# Mutating a nanobody against human Enhancer of rudimentary homolog

Target, human Enhancer of rudimentary homolog: SHTILLVQPTKRPEGRTYADYESVNECMEGVCKMYEEHLKRMNPNSPSITYDISQLFDFIDDLADLSCLVYRADTQTYQPYNKDWIKEKIYVLLRRQAQQAGK

Starting nanobody, numbered sequentially: EVQLVESGGGVVQPGGSLRLSCAASGFTFSKSIMSWVRQAPGKGPEWVSSIFPSGNIILYADSVKGRFTISRDNSKNTLYLQMNSLRPEDTALYYCARDRLIPRTDGGPTLRLHSSQGTLVTVSS

This is the structural model for those sequences.
């Protein structure tokens, strides 16, 4: 389902941005990439970046807002979901991927 | 050193209940995702449930939804699993685990679990 990510990094409404994804899973991977770009900016001299999921979730909690809109073809509307739903979907996605890789 | 000690296992009849406990030390329990995993005889490990640090996000395998309840007490560094309406297929060694998921490596996400000996649950008539 088409998914729109809505990001407000600070309390300033001028900092709001959005991004489109073709699926919920691609959106969740996009959230991970957003944090990874944040880490690269904070650690520009590091040859690689490693983090555990709790660090990502702390970053999400520190955002002023994070939500997504998921398109529902049956109602032709977008269903809104909050930070907690996003964290849950990220955890499920990544855990499933780790199990499939045998890790 | 990470230590996890499970208790509360035993033998119960189908339809019975058990409450498992897991005492944790050697890490910051209140900041950790915690999971219950079970392993039935002759089978690989099966994820049962996970609970996020604050307890606000809880996940269950479909096989246990509505029958099992995970909870935590961060002041006592203790994880719980309340198991109701037990079935013979719930027979397994149950262990708690400190759940560490590393989202990005060159080979994809990696799950690291620290767990211990477990506690045996047998459901039989």
């Amino acid at each position: 389902s088409h998914t729109i990510l809505l990001v407000q990094p600070t309390k300033r409404p001028e900092g709001r941005t959005y991004a489109d994804y073709e699926s919920v899973n691609e959106c969740m991977e996009g959230v991970c990439k957003m944090y990874e770009e944040h880490l690269k900016r904070m650690n520009p001299n590091s040859p690689s970046i490693t983090y555990d999921i709790s660090q990502l979730f702390d970053f999400i909690d520190d955002l002023a807002d994070l939500s997504c809109l998921v398109y529902r073809a049956d109602t032709q509307t977008y269903q809104p979901y909050n930070k907690d739903w996003i964290k849950e979907k990220i955890y499920v996605l990544l855990r499933r991927q780790a199990q499939q890789a045998g890790k | 050193e990470v230590q996890l000690v499970e208790s509360g296992g035993g033998v119960v009849q189908p339809g019975g209940s058990l409450r498992l406990s897991c005492a944790a030390s050697g890490f910051t329990f209140s900041k950790s995702i915690m999971s219950w995993v079970r392993q039935a005889p002759g089978k690989g490990p099966e994820w049962v449930s996970s609970i996020f640090p604050s307890g606000n996000i809880i996940l269950y395998a479909d096989s246990v939804k509505g029958r099992f309840t995970i909870s935590r007490d961060n002041s006592k560094n203790t994880l719980y699993l309340q198991m109701n309406s037990l079935r013979p297929e719930d027979t397994a060694l149950y262990y708690c685990a400190r759940d560490r998921l590393i989202p990005r490596t060159d080979g994809g996400p990696t799950l690291r679990l620290h767990s211990s000996q477990g506690t045996l649950v047998t459901v039989s008539s």

All structures and effects on binding were computational predictions, not measurements.

## Trial 1: Asp99 to Val and Leu101 to Trp

Versus the starting sequence, this variant was probably a far weaker binder. Asp99 had formed a hydrogen bond to target Tyr91 and a salt bridge to Arg95, while Leu101 lay among target Ile53, Tyr91, Leu94 and Arg95. The variant could not be placed reliably, so lost charge pairing and crowding were only possible causes.

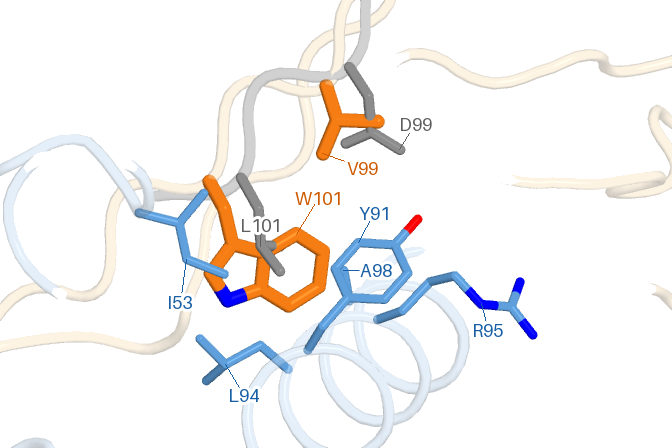
Leu101 to Trp and Asp99 to Val near target Ile53, Tyr91 and Arg95, with old side chains gray, new ones orange and target residues blue. Here and below, any dashes link polar atoms that lie close in one sampled model; the discussion ignores those that don't recur across predictions.

## Trial 2: Ile57 to His and Pro109 to Trp

Carrying these mutations, the nanobody was predicted to bind far worse than the parent sequence. His57 gained hydrogen bonds to target Glu88 and the Asp84 backbone. Trp109 kept target Leu94 but traded Gln97 and Ala98 for Tyr51, and binder Pro103 lost target Asp52 and Leu94. The large indole may have displaced the loop.

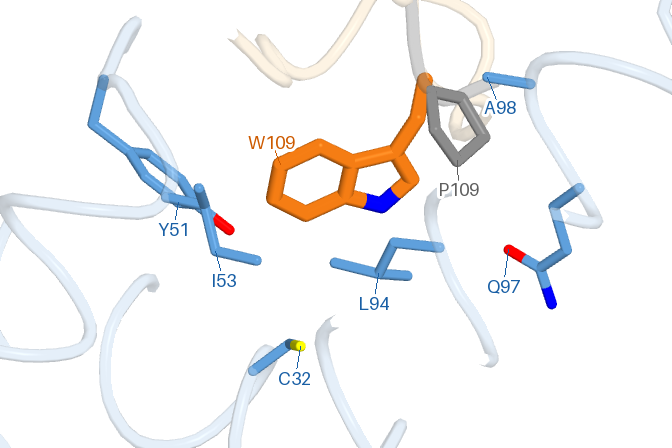
Pro109 to Trp near target Tyr51, Leu94, Gln97 and Ala98.

## Trial 3: Phe52 to Asp and Pro103 to Phe

With these mutations, predicted affinity slipped. Phe52 had rested against target Phe57 and Tyr91, an aromatic surface ill suited to a carboxylate, and its replacement found no steady partner. Phe103 made a backbone hydrogen bond with target Tyr51 but gave up proline's contacts with target Asp52, Ile53 and Leu94. Either loss could have mattered.

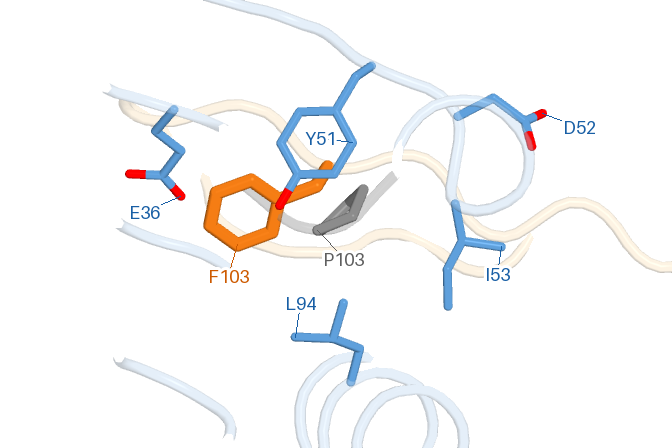
Pro103 to Phe near target Tyr51, Asp52, Ile53 and Leu94.

## Trial 4: Pro109 to Phe

Versus the parent sequence, this variant was probably the weaker binder. Phenylalanine met the same target residues as proline, Leu94, Gln97 and Ala98, but other contacts disappeared, including that of binder Pro103 with target Leu94. Proline's compact, rigid ring may have helped hold the loop in shape.

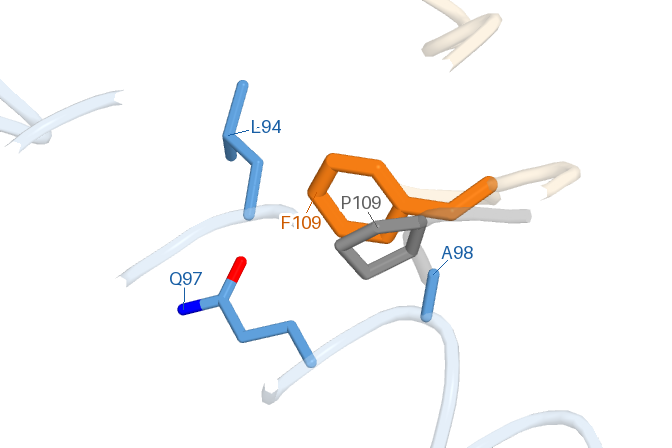
Pro109 to Phe beside target Leu94, Gln97 and Ala98.

## Trial 5: Ser50 to Phe and Leu101 to Tyr

Carrying this pair, the nanobody was expected to bind far worse than the parent sequence. Ser50 had hydrogen-bonded to target Tyr91, which Leu101 also touched. Two added rings may have overfilled that space, but no dependable model of the complex emerged to show it.

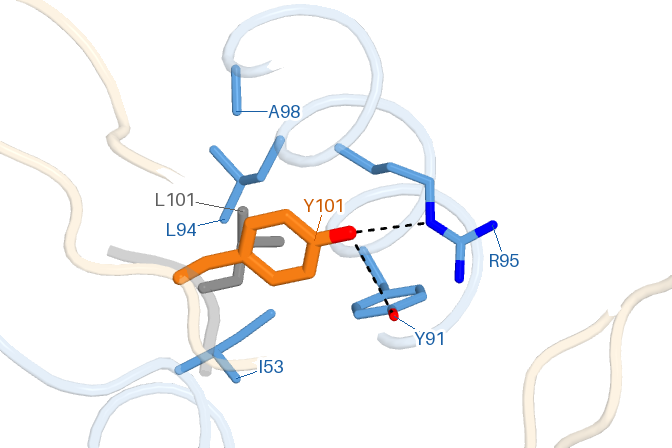
Leu101 to Tyr near target Ile53, Tyr91, Leu94 and Arg95.

## Trial 6: Ile57 to Gln and Gly107 to Ser

With these mutations, computed affinity was roughly preserved, and the parent sequence stayed. Gln57 hydrogen-bonded to the backbone of target Asp84, while residue 107 still only grazed the target. A salt bridge appeared between binder Arg104 and target Glu29 as that between binder Asp99 and target Arg95 vanished, so gains and losses may have cancelled.

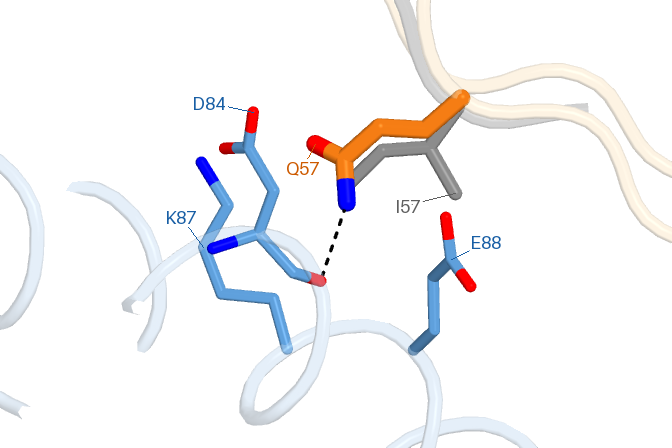
Ile57 to Gln beside target Asp84, Lys87 and Glu88.

## Trial 7: Ile57 to Thr and Thr110 to Ile

This variant was probably a slightly stronger binder than the parent sequence, and replaced it. Ile57 had lain against target Asp84, Lys87 and Glu88, whereas threonine touched only Glu88. A small polar side chain may have suited that charged patch better. Residue 110 merely brushed target Ala98 in both forms, though its contribution could not be separated.

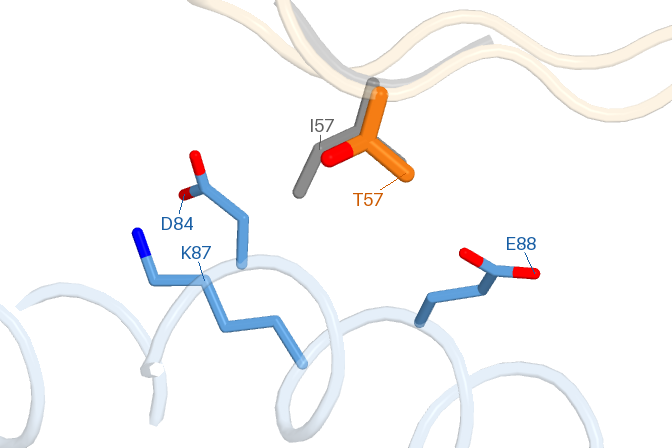
Ile57 to Thr beside target Asp84, Lys87 and Glu88.

## Trial 8: Phe52 to Met

Carrying this mutation, the nanobody was predicted to bind far worse than the parent sequence. The phenyl ring had spanned target Phe57, Lys87, Glu88 and Tyr91, and methionine kept only the last two. Binder Leu101 also lost its packing against target Ile53, and binder Pro103 its backbone bond to target Tyr51. The flexible chain apparently seated the interface less well than the ring.

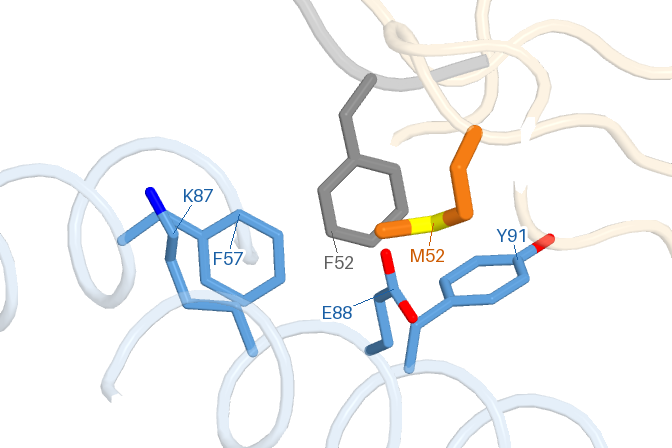
Phe52 to Met among target Phe57, Lys87, Glu88 and Tyr91.

## Trial 9: Leu59 to Lys and Pro103 to Phe

With these mutations, modelled affinity fell sharply. Lys59 formed a salt bridge to target Glu88 but abandoned leucine's contacts with Tyr91 and Val92. Phe103 reached target Glu36 while losing target Asp52, Ile53 and Leu94, and binder Ser50 parted from target Tyr91. The new ion pair seemingly could not repay the lost packing.

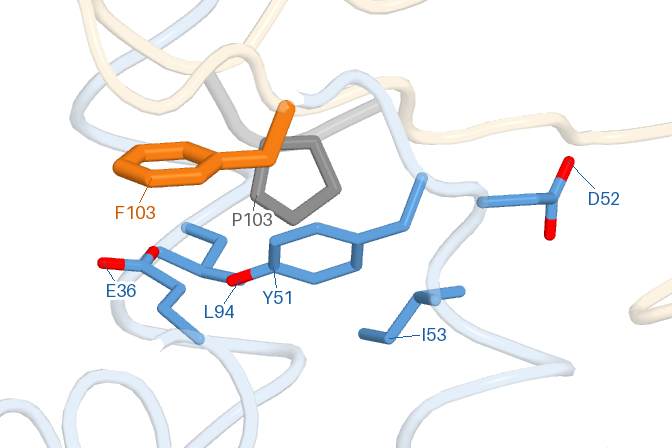
Pro103 to Phe near target Glu36, Tyr51, Ile53 and Leu94.

## Trial 10: Ile33 to Phe and Thr105 to Ser

Versus the parent sequence, this variant was probably the stronger binder, and both mutations were carried forward. Ile33 had touched only target Tyr91, but phenylalanine also reached target Ile53 and Phe57. Ser105 kept threonine's hydrogen bonds to the backbone of target Ile49 while losing Glu36. Fuller coverage of the hydrophobic patch was a plausible cause, although neither mutation was tested alone.

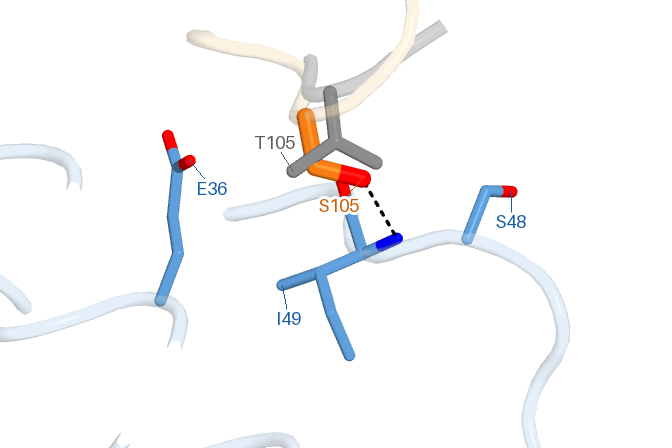
Thr105 to Ser near target Glu36, Ser48 and Ile49.

## Trial 11: Arg104 to Gln and Leu111 to Ile

Carrying these mutations, the nanobody was expected to bind much like the parent sequence, which was retained. Gln104 only skimmed target Thr50, where arginine had rested, and Ile111 added target Ala98 to its contact with Arg95. New contacts with target Lys103 may have offset the lost hydrogen bond between binder Ser50 and target Tyr91.

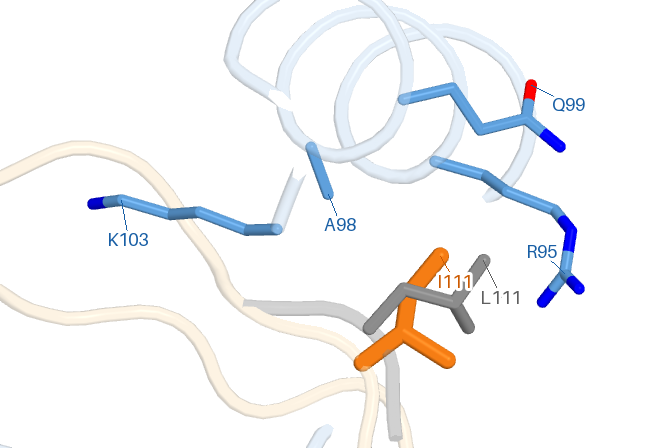
Leu111 to Ile near target Arg95, Ala98 and Lys103.

## Trial 12: Ser50 to Met and Phe52 to Val

With this pair, predicted affinity held about level, and neither mutation was kept. Val52 touched only target Glu88, while Met50 gave up serine's hydrogen bond and lay along target Tyr91 and Arg95. Binder Phe33 moved from target Ile53 to Glu88, and binder Ser35 hydrogen-bonded to target Arg95. This rearrangement may have compensated for the missing ring at position 52.

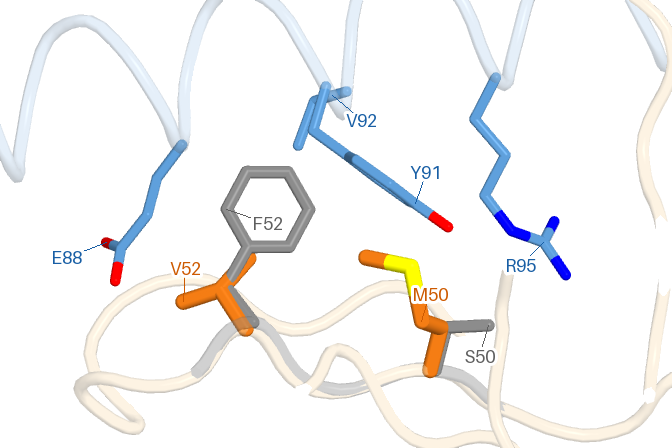
Phe52 to Val and Ser50 to Met near target Glu88, Tyr91 and Arg95, with the old binder laid onto the new pose.

## Trial 13: Ile58 to Thr

This variant was probably a slightly stronger binder than the parent sequence, and took its place. Neither side chain made lasting contact with the target. Binder Phe33 gained a contact with target Ser54, but the contacts offered no direct explanation for the small improvement.

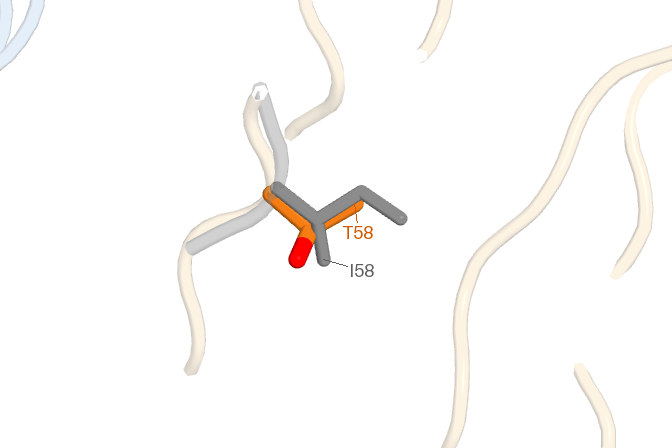
Ile58 to Thr, with no target residue close enough to be drawn.

## Trial 14: Ser50 to Ile and Asp106 to Thr

Carrying these mutations, the nanobody was predicted to bind about as well as the parent sequence, which stayed. Ile50 touched target Tyr91 without a hydrogen bond, and Thr106 loosened from target Ser48. Binder Leu59 lost target Tyr91 and Val92, while binder Pro103 gained target Ile53. The Ser50 hydroxyl again appeared dispensable.

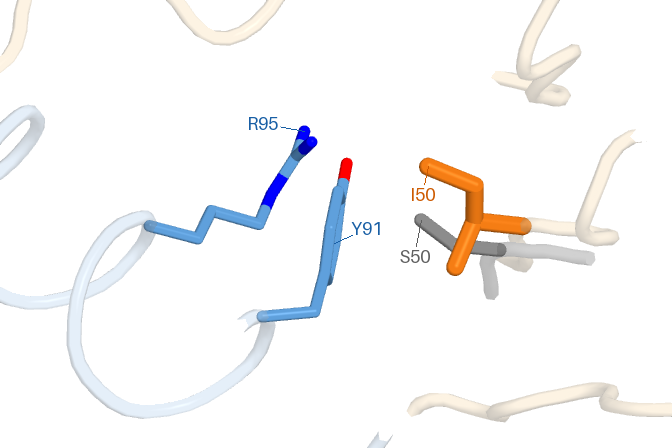
Ser50 to Ile beside target Tyr91 and Arg95.

## Trial 15: Phe52 to Trp and Arg104 to Thr

With these mutations, computed affinity declined. Both new side chains kept their predecessors' partners, so their own contacts did not explain the result. Binder Phe33 lost target Ser54 and binder Leu59 lost target Glu88, perhaps because the larger indole nudged its neighbours.

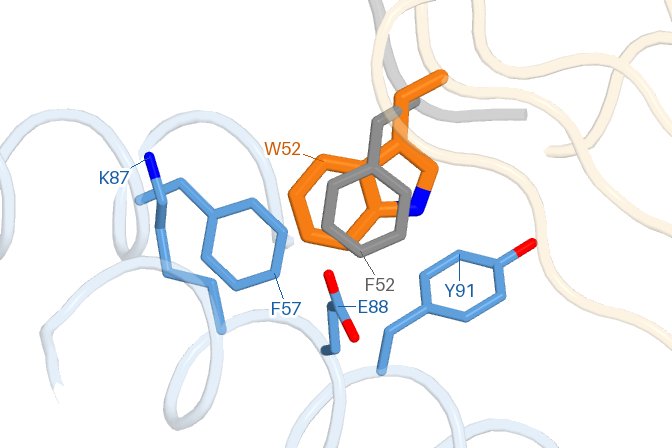
Phe52 to Trp among target Phe57, Lys87, Glu88 and Tyr91.

## Trial 16: Phe33 to Tyr and Leu101 to Val

Versus the parent sequence, this variant was probably the weaker binder. Tyr33 lost contact with target Ile53, while Val101 kept all of leucine's partners and its backbone bond to Ile53. An added hydroxyl may have suited the nonpolar patch poorly, or the shorter valine may have filled it less snugly.

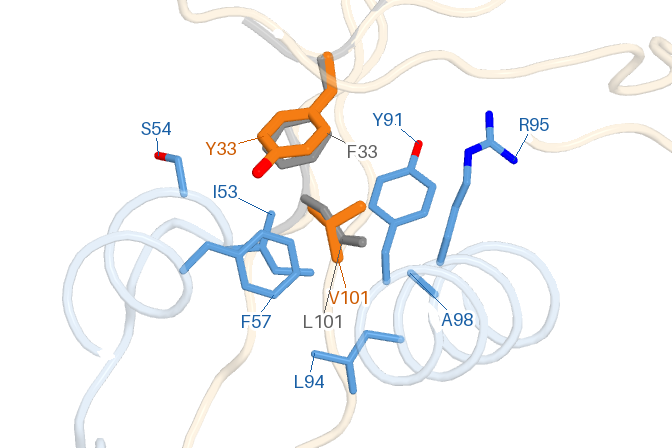
Leu101 to Val and Phe33 to Tyr near target Ile53, Phe57, Tyr91 and Leu94.

## Trial 17: Ser35 to Glu and Pro109 to Gln

Carrying this pair, the nanobody was expected to bind far worse than the parent sequence. Glu35 turned a glancing contact with target Arg95 into a salt bridge, but binder Ser50 lost target Tyr91. Gln109 left target Leu94 and Gln97 and scarcely reached Ala98. As in trial 9, lost packing seemed to outweigh a new ion pair.

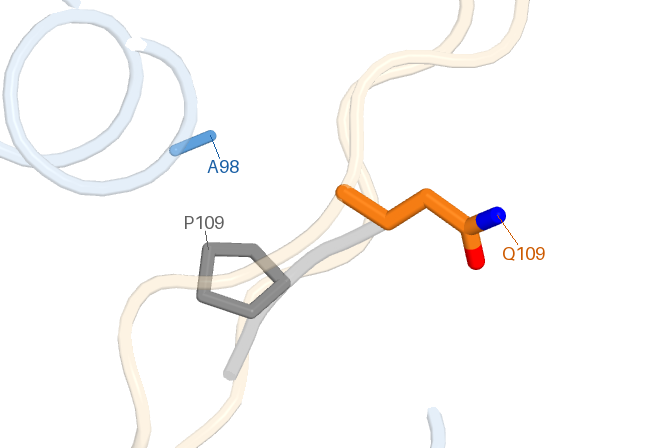
Pro109 to Gln near target Ala98, with the old binder laid onto the new pose.

## Trial 18: Phe52 to Met and Pro103 to Val

With these mutations, predicted affinity dropped steeply. Met52 retained target Phe57 and Lys87 but lost Glu88 and Tyr91. Val103 kept the backbone bond to target Tyr51 but lost target Asp52 and Leu94. Met52 alone had been very costly in trial 8, so valine's share remained uncertain.

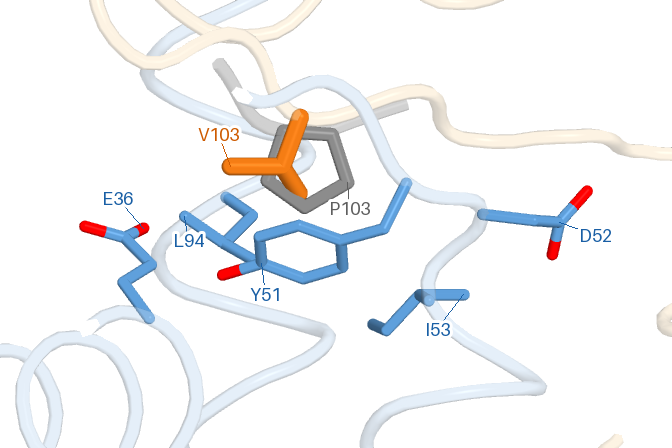
Pro103 to Val near target Tyr51, Asp52 and Leu94.

## The final design and what the predictions favored

The best design came from trial 13 and was predicted to bind far better than the starting nanobody. It carried Ile33 to Phe, Ile57 to Thr, Ile58 to Thr, Thr105 to Ser and Thr110 to Ile.

Final sequence: EVQLVESGGGVVQPGGSLRLSCAASGFTFSKSFMSWVRQAPGKGPEWVSSIFPSGNTTLYADSVKGRFTISRDNSKNTLYLQMNSLRPEDTALYYCARDRLIPRSDGGPILRLHSSQGTLVTVSS

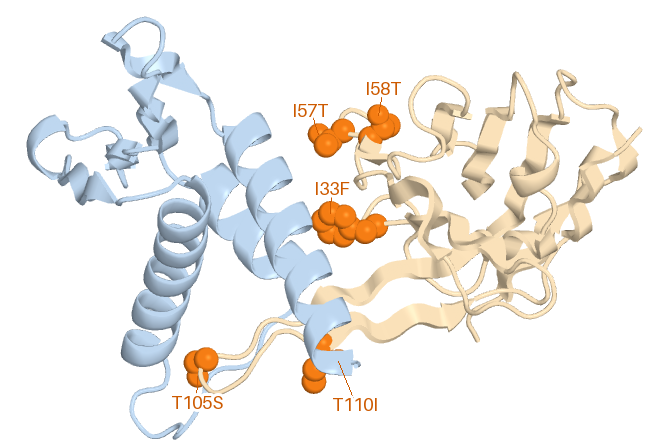
The final complex, with the target pale blue, the binder pale orange and side chains that differ from the start as orange spheres.

The predictions favored close nonpolar coverage of target Ile53, Phe57, Tyr91, Val92 and Leu94, supplied by phenylalanine at binder positions 33 and 52 and leucine at 59 and 101. Beside this core, binder Asp99 paired with target Arg95 and hydrogen-bonded to Tyr91, and binder Arg100 paired with target Asp52.

In the binder's long loop, residues 101, 103 and 105 made backbone hydrogen bonds to target Ile53, Tyr51 and Ile49, respectively. Proline was preferred at 103 and 109, though only 109 was tested alone. Threonine was mildly favored at binder position 58 and, together with Ile110, at 57. Position 50 tolerated methionine or isoleucine in paired mutations.

The predictions argued against methionine at binder position 52, where only valine accompanied by Met50 matched phenylalanine. Every variant that replaced binder Leu101, Pro103 or Pro109 fared worse, so the changes to avoid were bulky rings at these loop positions and new salt bridges that came at the expense of nonpolar packing.